Mutating a minibinder against a SocA-like Panacea domain

The target is the antitoxin SocA-like Panacea domain-containing protein from Spirochaetota.

Target sequence: MYSALTIANKIIELSQNEGRVITHLKLQKILYFSQGWYLALTGNPLFSDEIVAFKYGPVIKSIYEIFRIFGSKNITKIAESTEQVENKDNEFINKIWNLYKNHDAISLSNISHIKNGPWDVTNINDIITTDIIQNYFTGKLNAN

Starting binder: LSHRPLTPEEKERALELLWDNGVGPETKEGAREVVRAIKEARNYEELVRELSRILGLDEERIREVLRELRQ

All structures and outcomes described here came from model predictions, not from experiments.

Round 1. N21Q was predicted to be neutral relative to the starting binder, which remained the template. Binder position 21, at the end of helix 1, made no consistent contact with the target as either asparagine or glutamine, so the longer amide had little to act on.

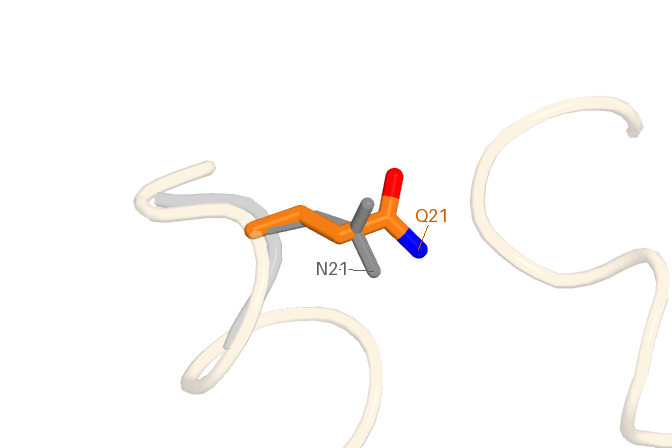
N21Q, with no target residue near enough to draw; close-ups show the old side chain in gray, the new one in orange and target residues in blue. Each close-up shows one of several predicted models, with close polar atoms joined by dashes; the text counts only contacts that most of the models share.

Round 2. K28L scored far below the template and was dropped. In binder helix 2, K28 had hydrogen-bonded to the backbones of target W119, D120 and T122 while resting against W119 and I124. With leucine, the complex could not be modelled with confidence. Lysine's amino group can donate to several backbone carbonyls at once and leucine's side chain to none, so the mutation probably removed an anchor.

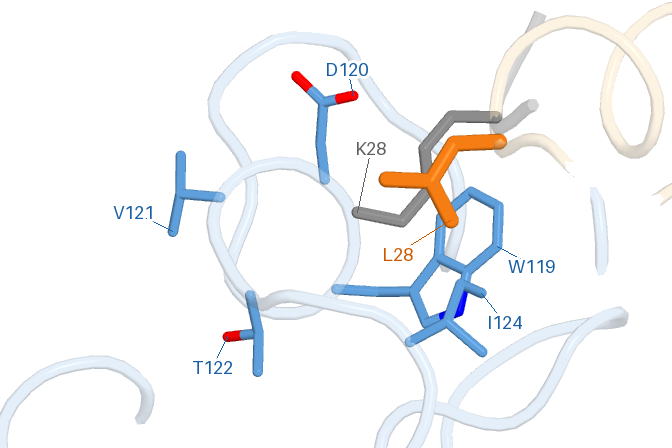
K28L beside target W119, D120, V121, T122 and I124.

Round 3. D20T scored above the template and replaced it. Near the end of binder helix 1, D20 had only grazed target Y64, G71 and S72, whereas threonine settled against G71. Binder E16 also gained contact with target T23, and binder W19 with target Y56, although binder R32 came close to the like-charged target K115. A compact, uncharged side chain may have fitted beside this target loop more easily than a carboxylate with no partner.

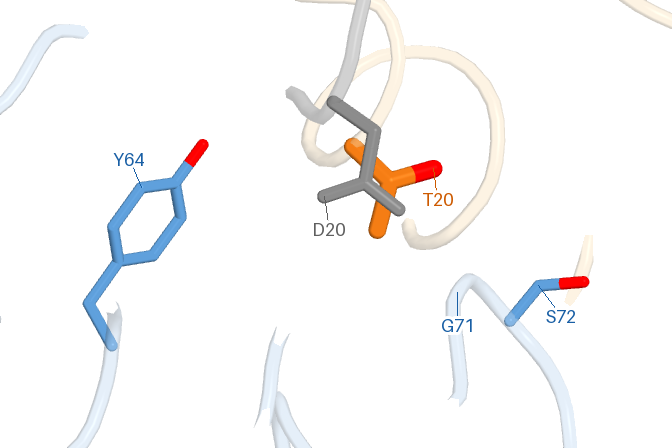
D20T with target Y64, G71 and S72.

Round 4. T27S made no real difference to the prediction and was not kept. Both residues at this binder loop position only brushed target I124, so the missing methyl group apparently mattered little. Elsewhere, binder K39 lost contact with target I106, at no evident cost.

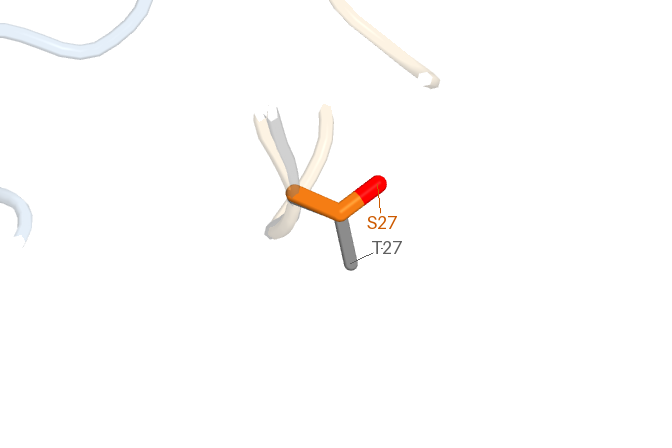
T27S, with no target residue within drawing distance.

Round 5. W19F was predicted to be beneficial and became part of the template. The tryptophan in binder helix 1 had sat among target H24, L25, Q28, Y56, V59 and Y64. Phenylalanine kept most of these neighbours, giving up Q28 and Y56 and picking up F54. The backbones of binder F19 and T20 also formed hydrogen bonds to target Y64. The smaller ring likely still filled this largely hydrophobic pocket while letting the end of the helix seat better.

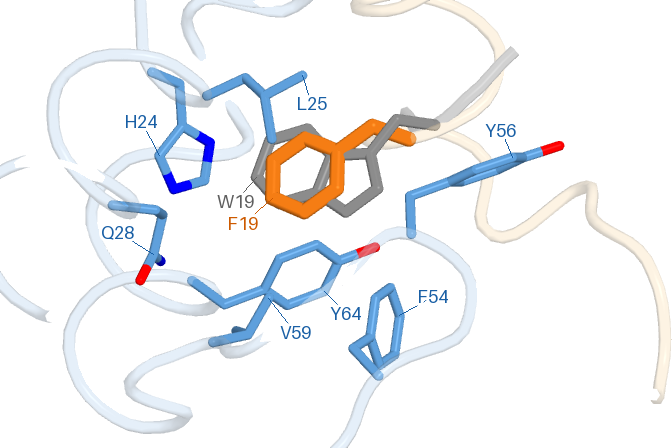
W19F among target H24, L25, Q28, F54, Y56, V59 and Y64.

Round 6. E12D+E16K+P25T+A31V scored far below the template and was discarded. In binder helix 1, D12 lay close to the like-charged target D104, and K16 lacked the hydrogen bonds that glutamate had made to target T23 and the L25 backbone. In the binder loop, T25 lost proline's contact with target Y56, while V31 in helix 2 added contacts with target K55 and Y56. The bonds from binder F19 and T20 to target Y64 also disappeared. Charge repulsion and lost hydrogen bonds were plausible causes, but no single mutation could be blamed.

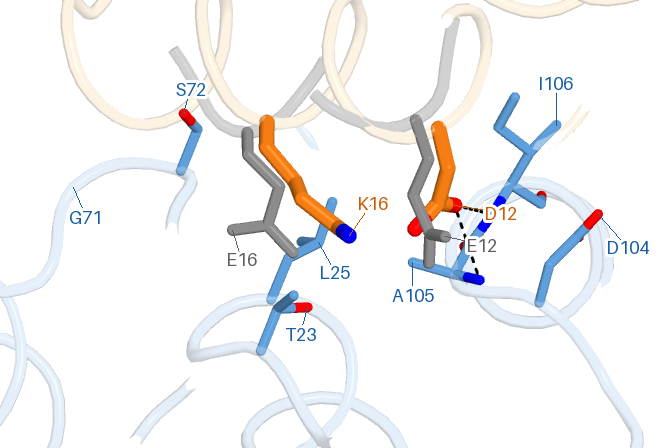
E16K and E12D with target T23, L25, G71, S72, D104, A105 and I106.

Round 7. E12N came out level with the template, which stayed unchanged. Binder E12 had lain against target D104 and A105, bonding to the A105 backbone. Asparagine kept that bond and added others to D104 and the I106 backbone. An amide looked a more natural neighbour for an aspartate than another acid did, yet the extra bonds brought no predicted gain.

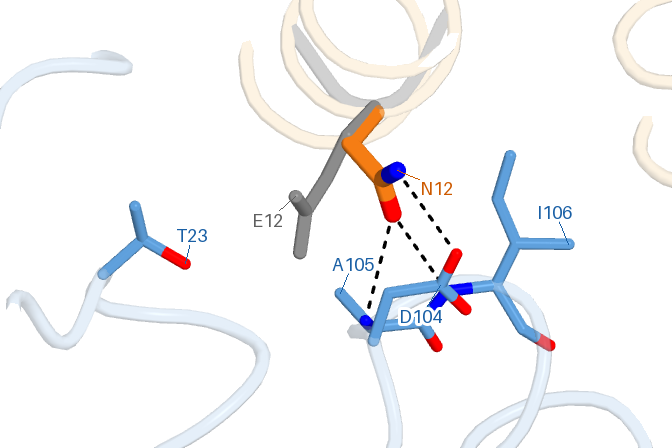
E12N with target T23, D104, A105 and I106.

Round 8. R13E+T20K+E26K+R32E was predicted to be neutral and was not adopted. Binder E13 lost arginine's hydrogen bond to target S72, and neither K20 nor K26 held a lasting contact. Binder E32 still touched target H113 but gave up the bond to its backbone and the salt bridge with target D120. New contacts, from binder P8 to target D104 and binder K11 to target I106, may have compensated. Either way, the arginines at 13 and 32 did not appear essential.

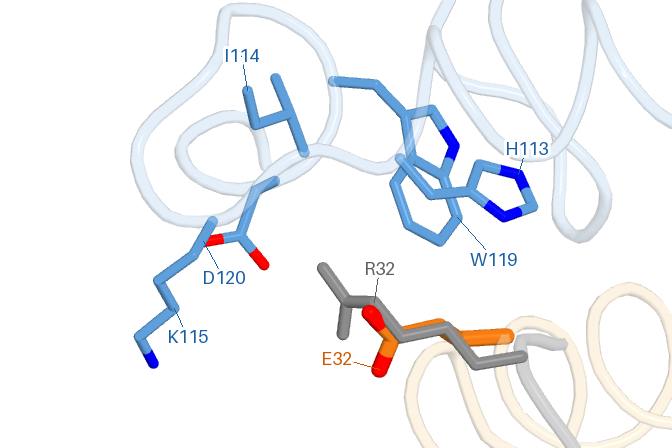
R32E with target H113, I114, K115, W119 and D120.

Round 9. R13P+E16D+L17A+L18I, all in binder helix 1, was predicted to be strongly deleterious, so the template stood. P13 and D16 only skimmed target S72, A17 no longer reached it, and I18 had little of leucine's contact with target Y56. Aspartate kept the charge at 16 but made neither hydrogen bond to target T23 and L25, perhaps because it was too short. Proline could also have strained the helix, although these effects could not be separated.

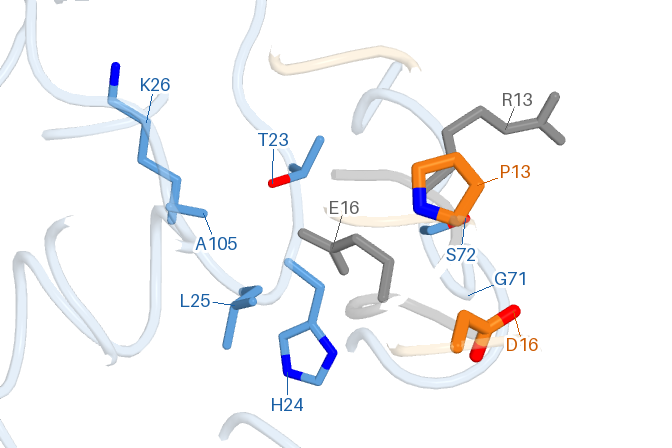
E16D and R13P with target T23, H24, L25, K26, G71, S72 and A105.

Round 10. L17M scored on a par with the template and was left out. Methionine lay against target S72 as leucine had, although binder R13 lost its packing there. A small polar residue on a target loop probably offered little to distinguish two similarly sized hydrophobic side chains.

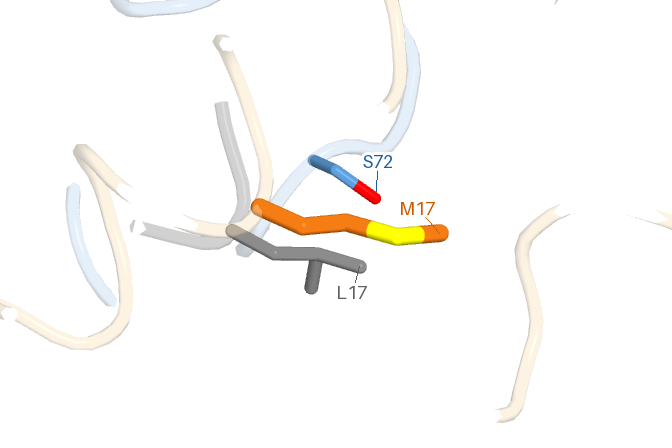
L17M beside target S72.

Round 11. E16F+K28I+A31H+R32M fell far below the template and was rejected. No reliable bound arrangement was predicted, so the new contacts could not be read. The set removed the polar groups of binder E16, K28 and R32 and added bulk at 31, next to target W119. Given round 2, losing the lysine might have been enough, but the other mutations could have contributed.

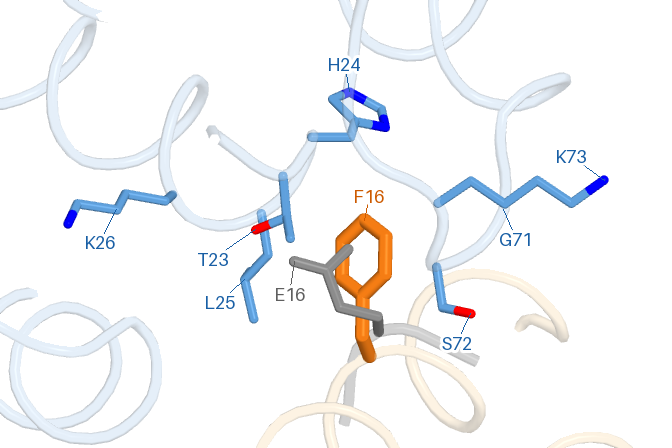
E16F with target T23, H24, L25, K26, G71, S72 and K73.

Round 12. F19A was predicted to be deleterious, and the template kept its phenylalanine. Alanine made only a glancing contact with target Y56, in place of the ring's contacts with H24, L25, F54, V59 and Y64. Binder positions 19 and 20 also lost their backbone bonds to target Y64. Taken with round 5, this suggested a pocket with a preferred size: tryptophan was more than it needed and alanine too little.

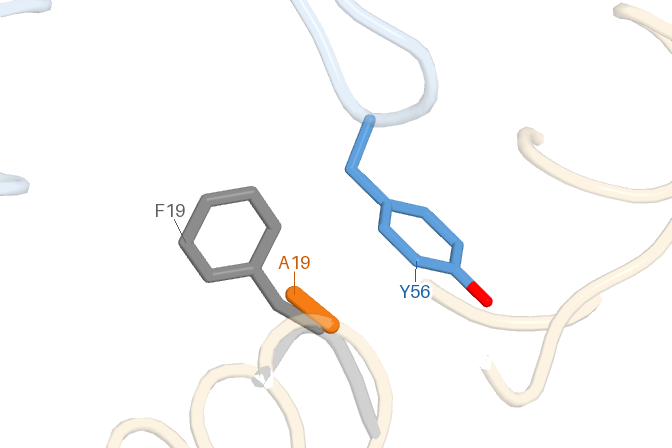
F19A with target Y56, the old binder overlaid on the new pose.

Round 13. E12N+A31G+V35I+K39E scored above the template, and all four mutations were carried forward. Binder N12 repeated its hydrogen bonds from round 7. In helix 2, G31 gave up alanine's contact with target W119, while I35 reached target Y56, where valine had only grazed I106, N110 and H113. Binder E39 stayed against target I106 and added a hydrogen bond to N110, whose amide can donate to a carboxylate. Binder F19 also gained contacts with target Q28 and Y56. Since E12N alone had been neutral, the gain probably involved helix 2, though none of those mutations was isolated.

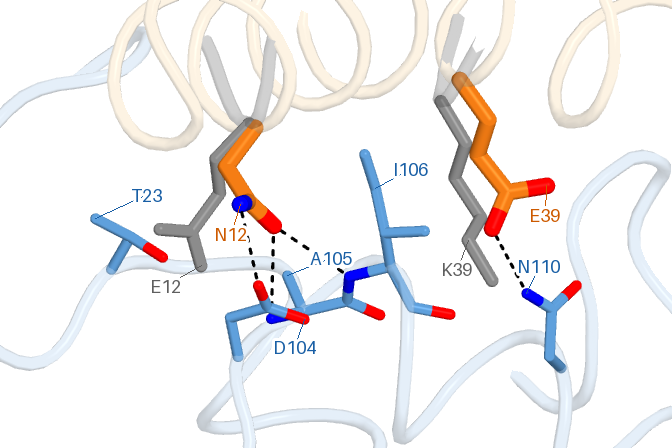
E12N and K39E with target T23, D104, A105, I106 and N110.

Round 14. N12Q scored neither above nor below the template, which retained asparagine. Glutamine made the same hydrogen bonds to target D104 and the A105 and I106 backbones, so this site seemed to accept either length of amide. Binder K28 lost its bond to the target W119 backbone and gained packing against D120.

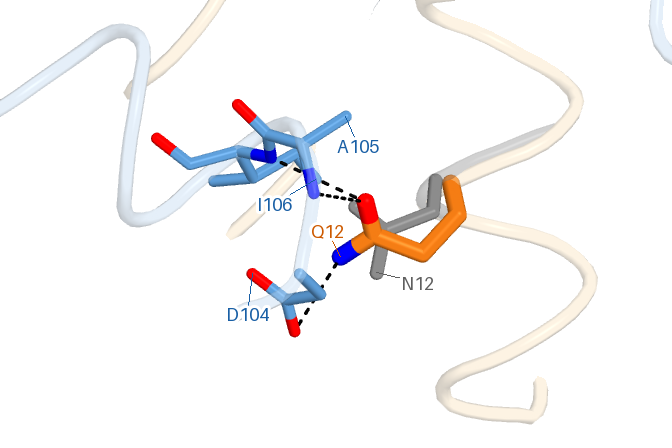
N12Q with target D104, A105 and I106.

Round 15. E16S+F19Y+V23G+E26W landed far below the template and was set aside. Binder S16 touched only target S72, losing the bonds to T23 and L25. Binder Y19 kept the same pocket neighbours, but positions 19 and 20 no longer bonded to target Y64. In the binder loop, G23 bonded through its backbone to target K55 instead of Y56, and W26 gained contacts with target F54, K55 and I124 plus a hydrogen bond to N125. That new surface apparently did not offset the losses, which could not be assigned to one mutation.

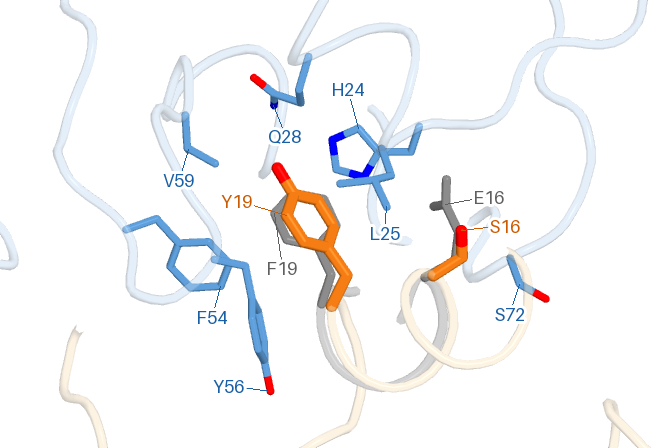
F19Y and E16S with target H24, L25, Q28, F54, Y56, V59 and S72.

Round 16. V34I was predicted to be neutral and was not retained. Both branched side chains in binder helix 2 rested against target Y56, and the extra carbon found no new partner.

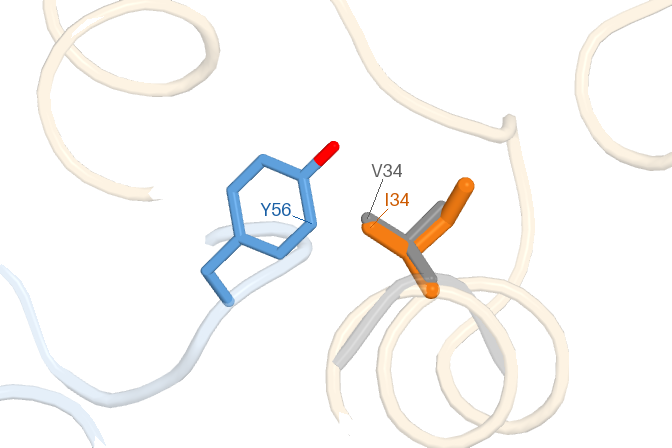
V34I beside target Y56.

Round 17. For L15M+E16H+L17M+K28P the predicted effect was strongly deleterious, leaving the template as it was. Binder M15 lost contact with target L25, and H16 kept the hydrogen bond to target T23 but not the one to the L25 backbone. Binder P28 touched target W119 and D120 but made none of lysine's hydrogen bonds, and may have distorted helix 2. L17M alone had been neutral, and round 2 made K28P the leading suspect, without clearing the others.

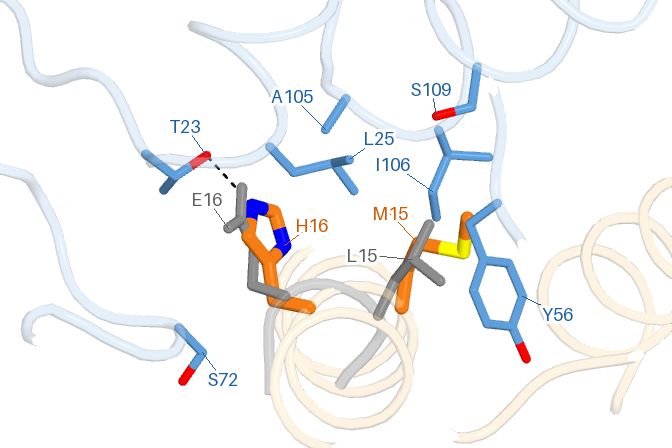
E16H and L15M with target T23, L25, Y56, S72, A105, I106 and S109.

The best design was the round 13 template, E12N+W19F+D20T+A31G+V35I+K39E relative to the start. It scored far above the starting binder, and its interface was predicted with confidence.

Final binder: LSHRPLTPEEKNRALELLFTNGVGPETKEGGREVIRAIEEARNYEELVRELSRILGLDEERIREVLRELRQ

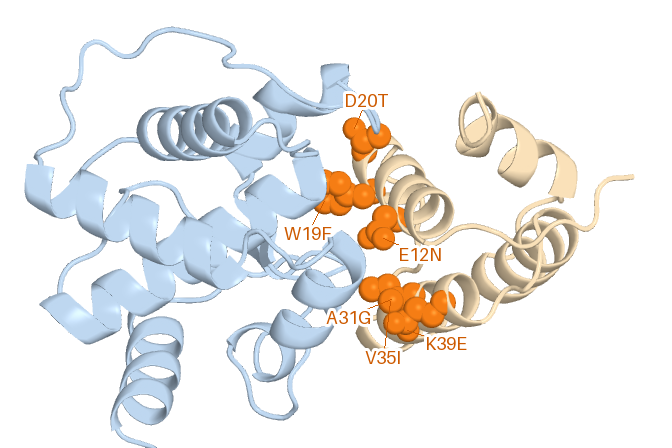
The whole final complex, with the target in pale blue, the binder in pale orange and side chains that differ from the start as orange spheres.

The predictions favored a lysine at binder position 28, bonding to the backbone of target W119, D120 and T122, and a phenylalanine at 19, in the pocket around target L25, F54, V59 and Y64. Threonine was preferred to aspartate at binder position 20, beside target G71. Glutamate at binder position 16, bonding to target T23 and L25, also looked worth keeping: every design that replaced it scored far lower, though each carried other mutations.

Around these, the best model surrounded target Y56 with nonpolar binder residues L15, L18, P25, V34 and I35. It placed an amide at binder position 12 near target D104 and a glutamate at 39 near target N110, a pairing that gained only together with G31 and I35. Binder positions 17, 21, 27 and 34 tolerated conservative swaps. The predictions argued most clearly against leucine at 28 and against emptying the pocket at 19. More tentatively, they disfavored proline inside either helix and aspartate next to target D104.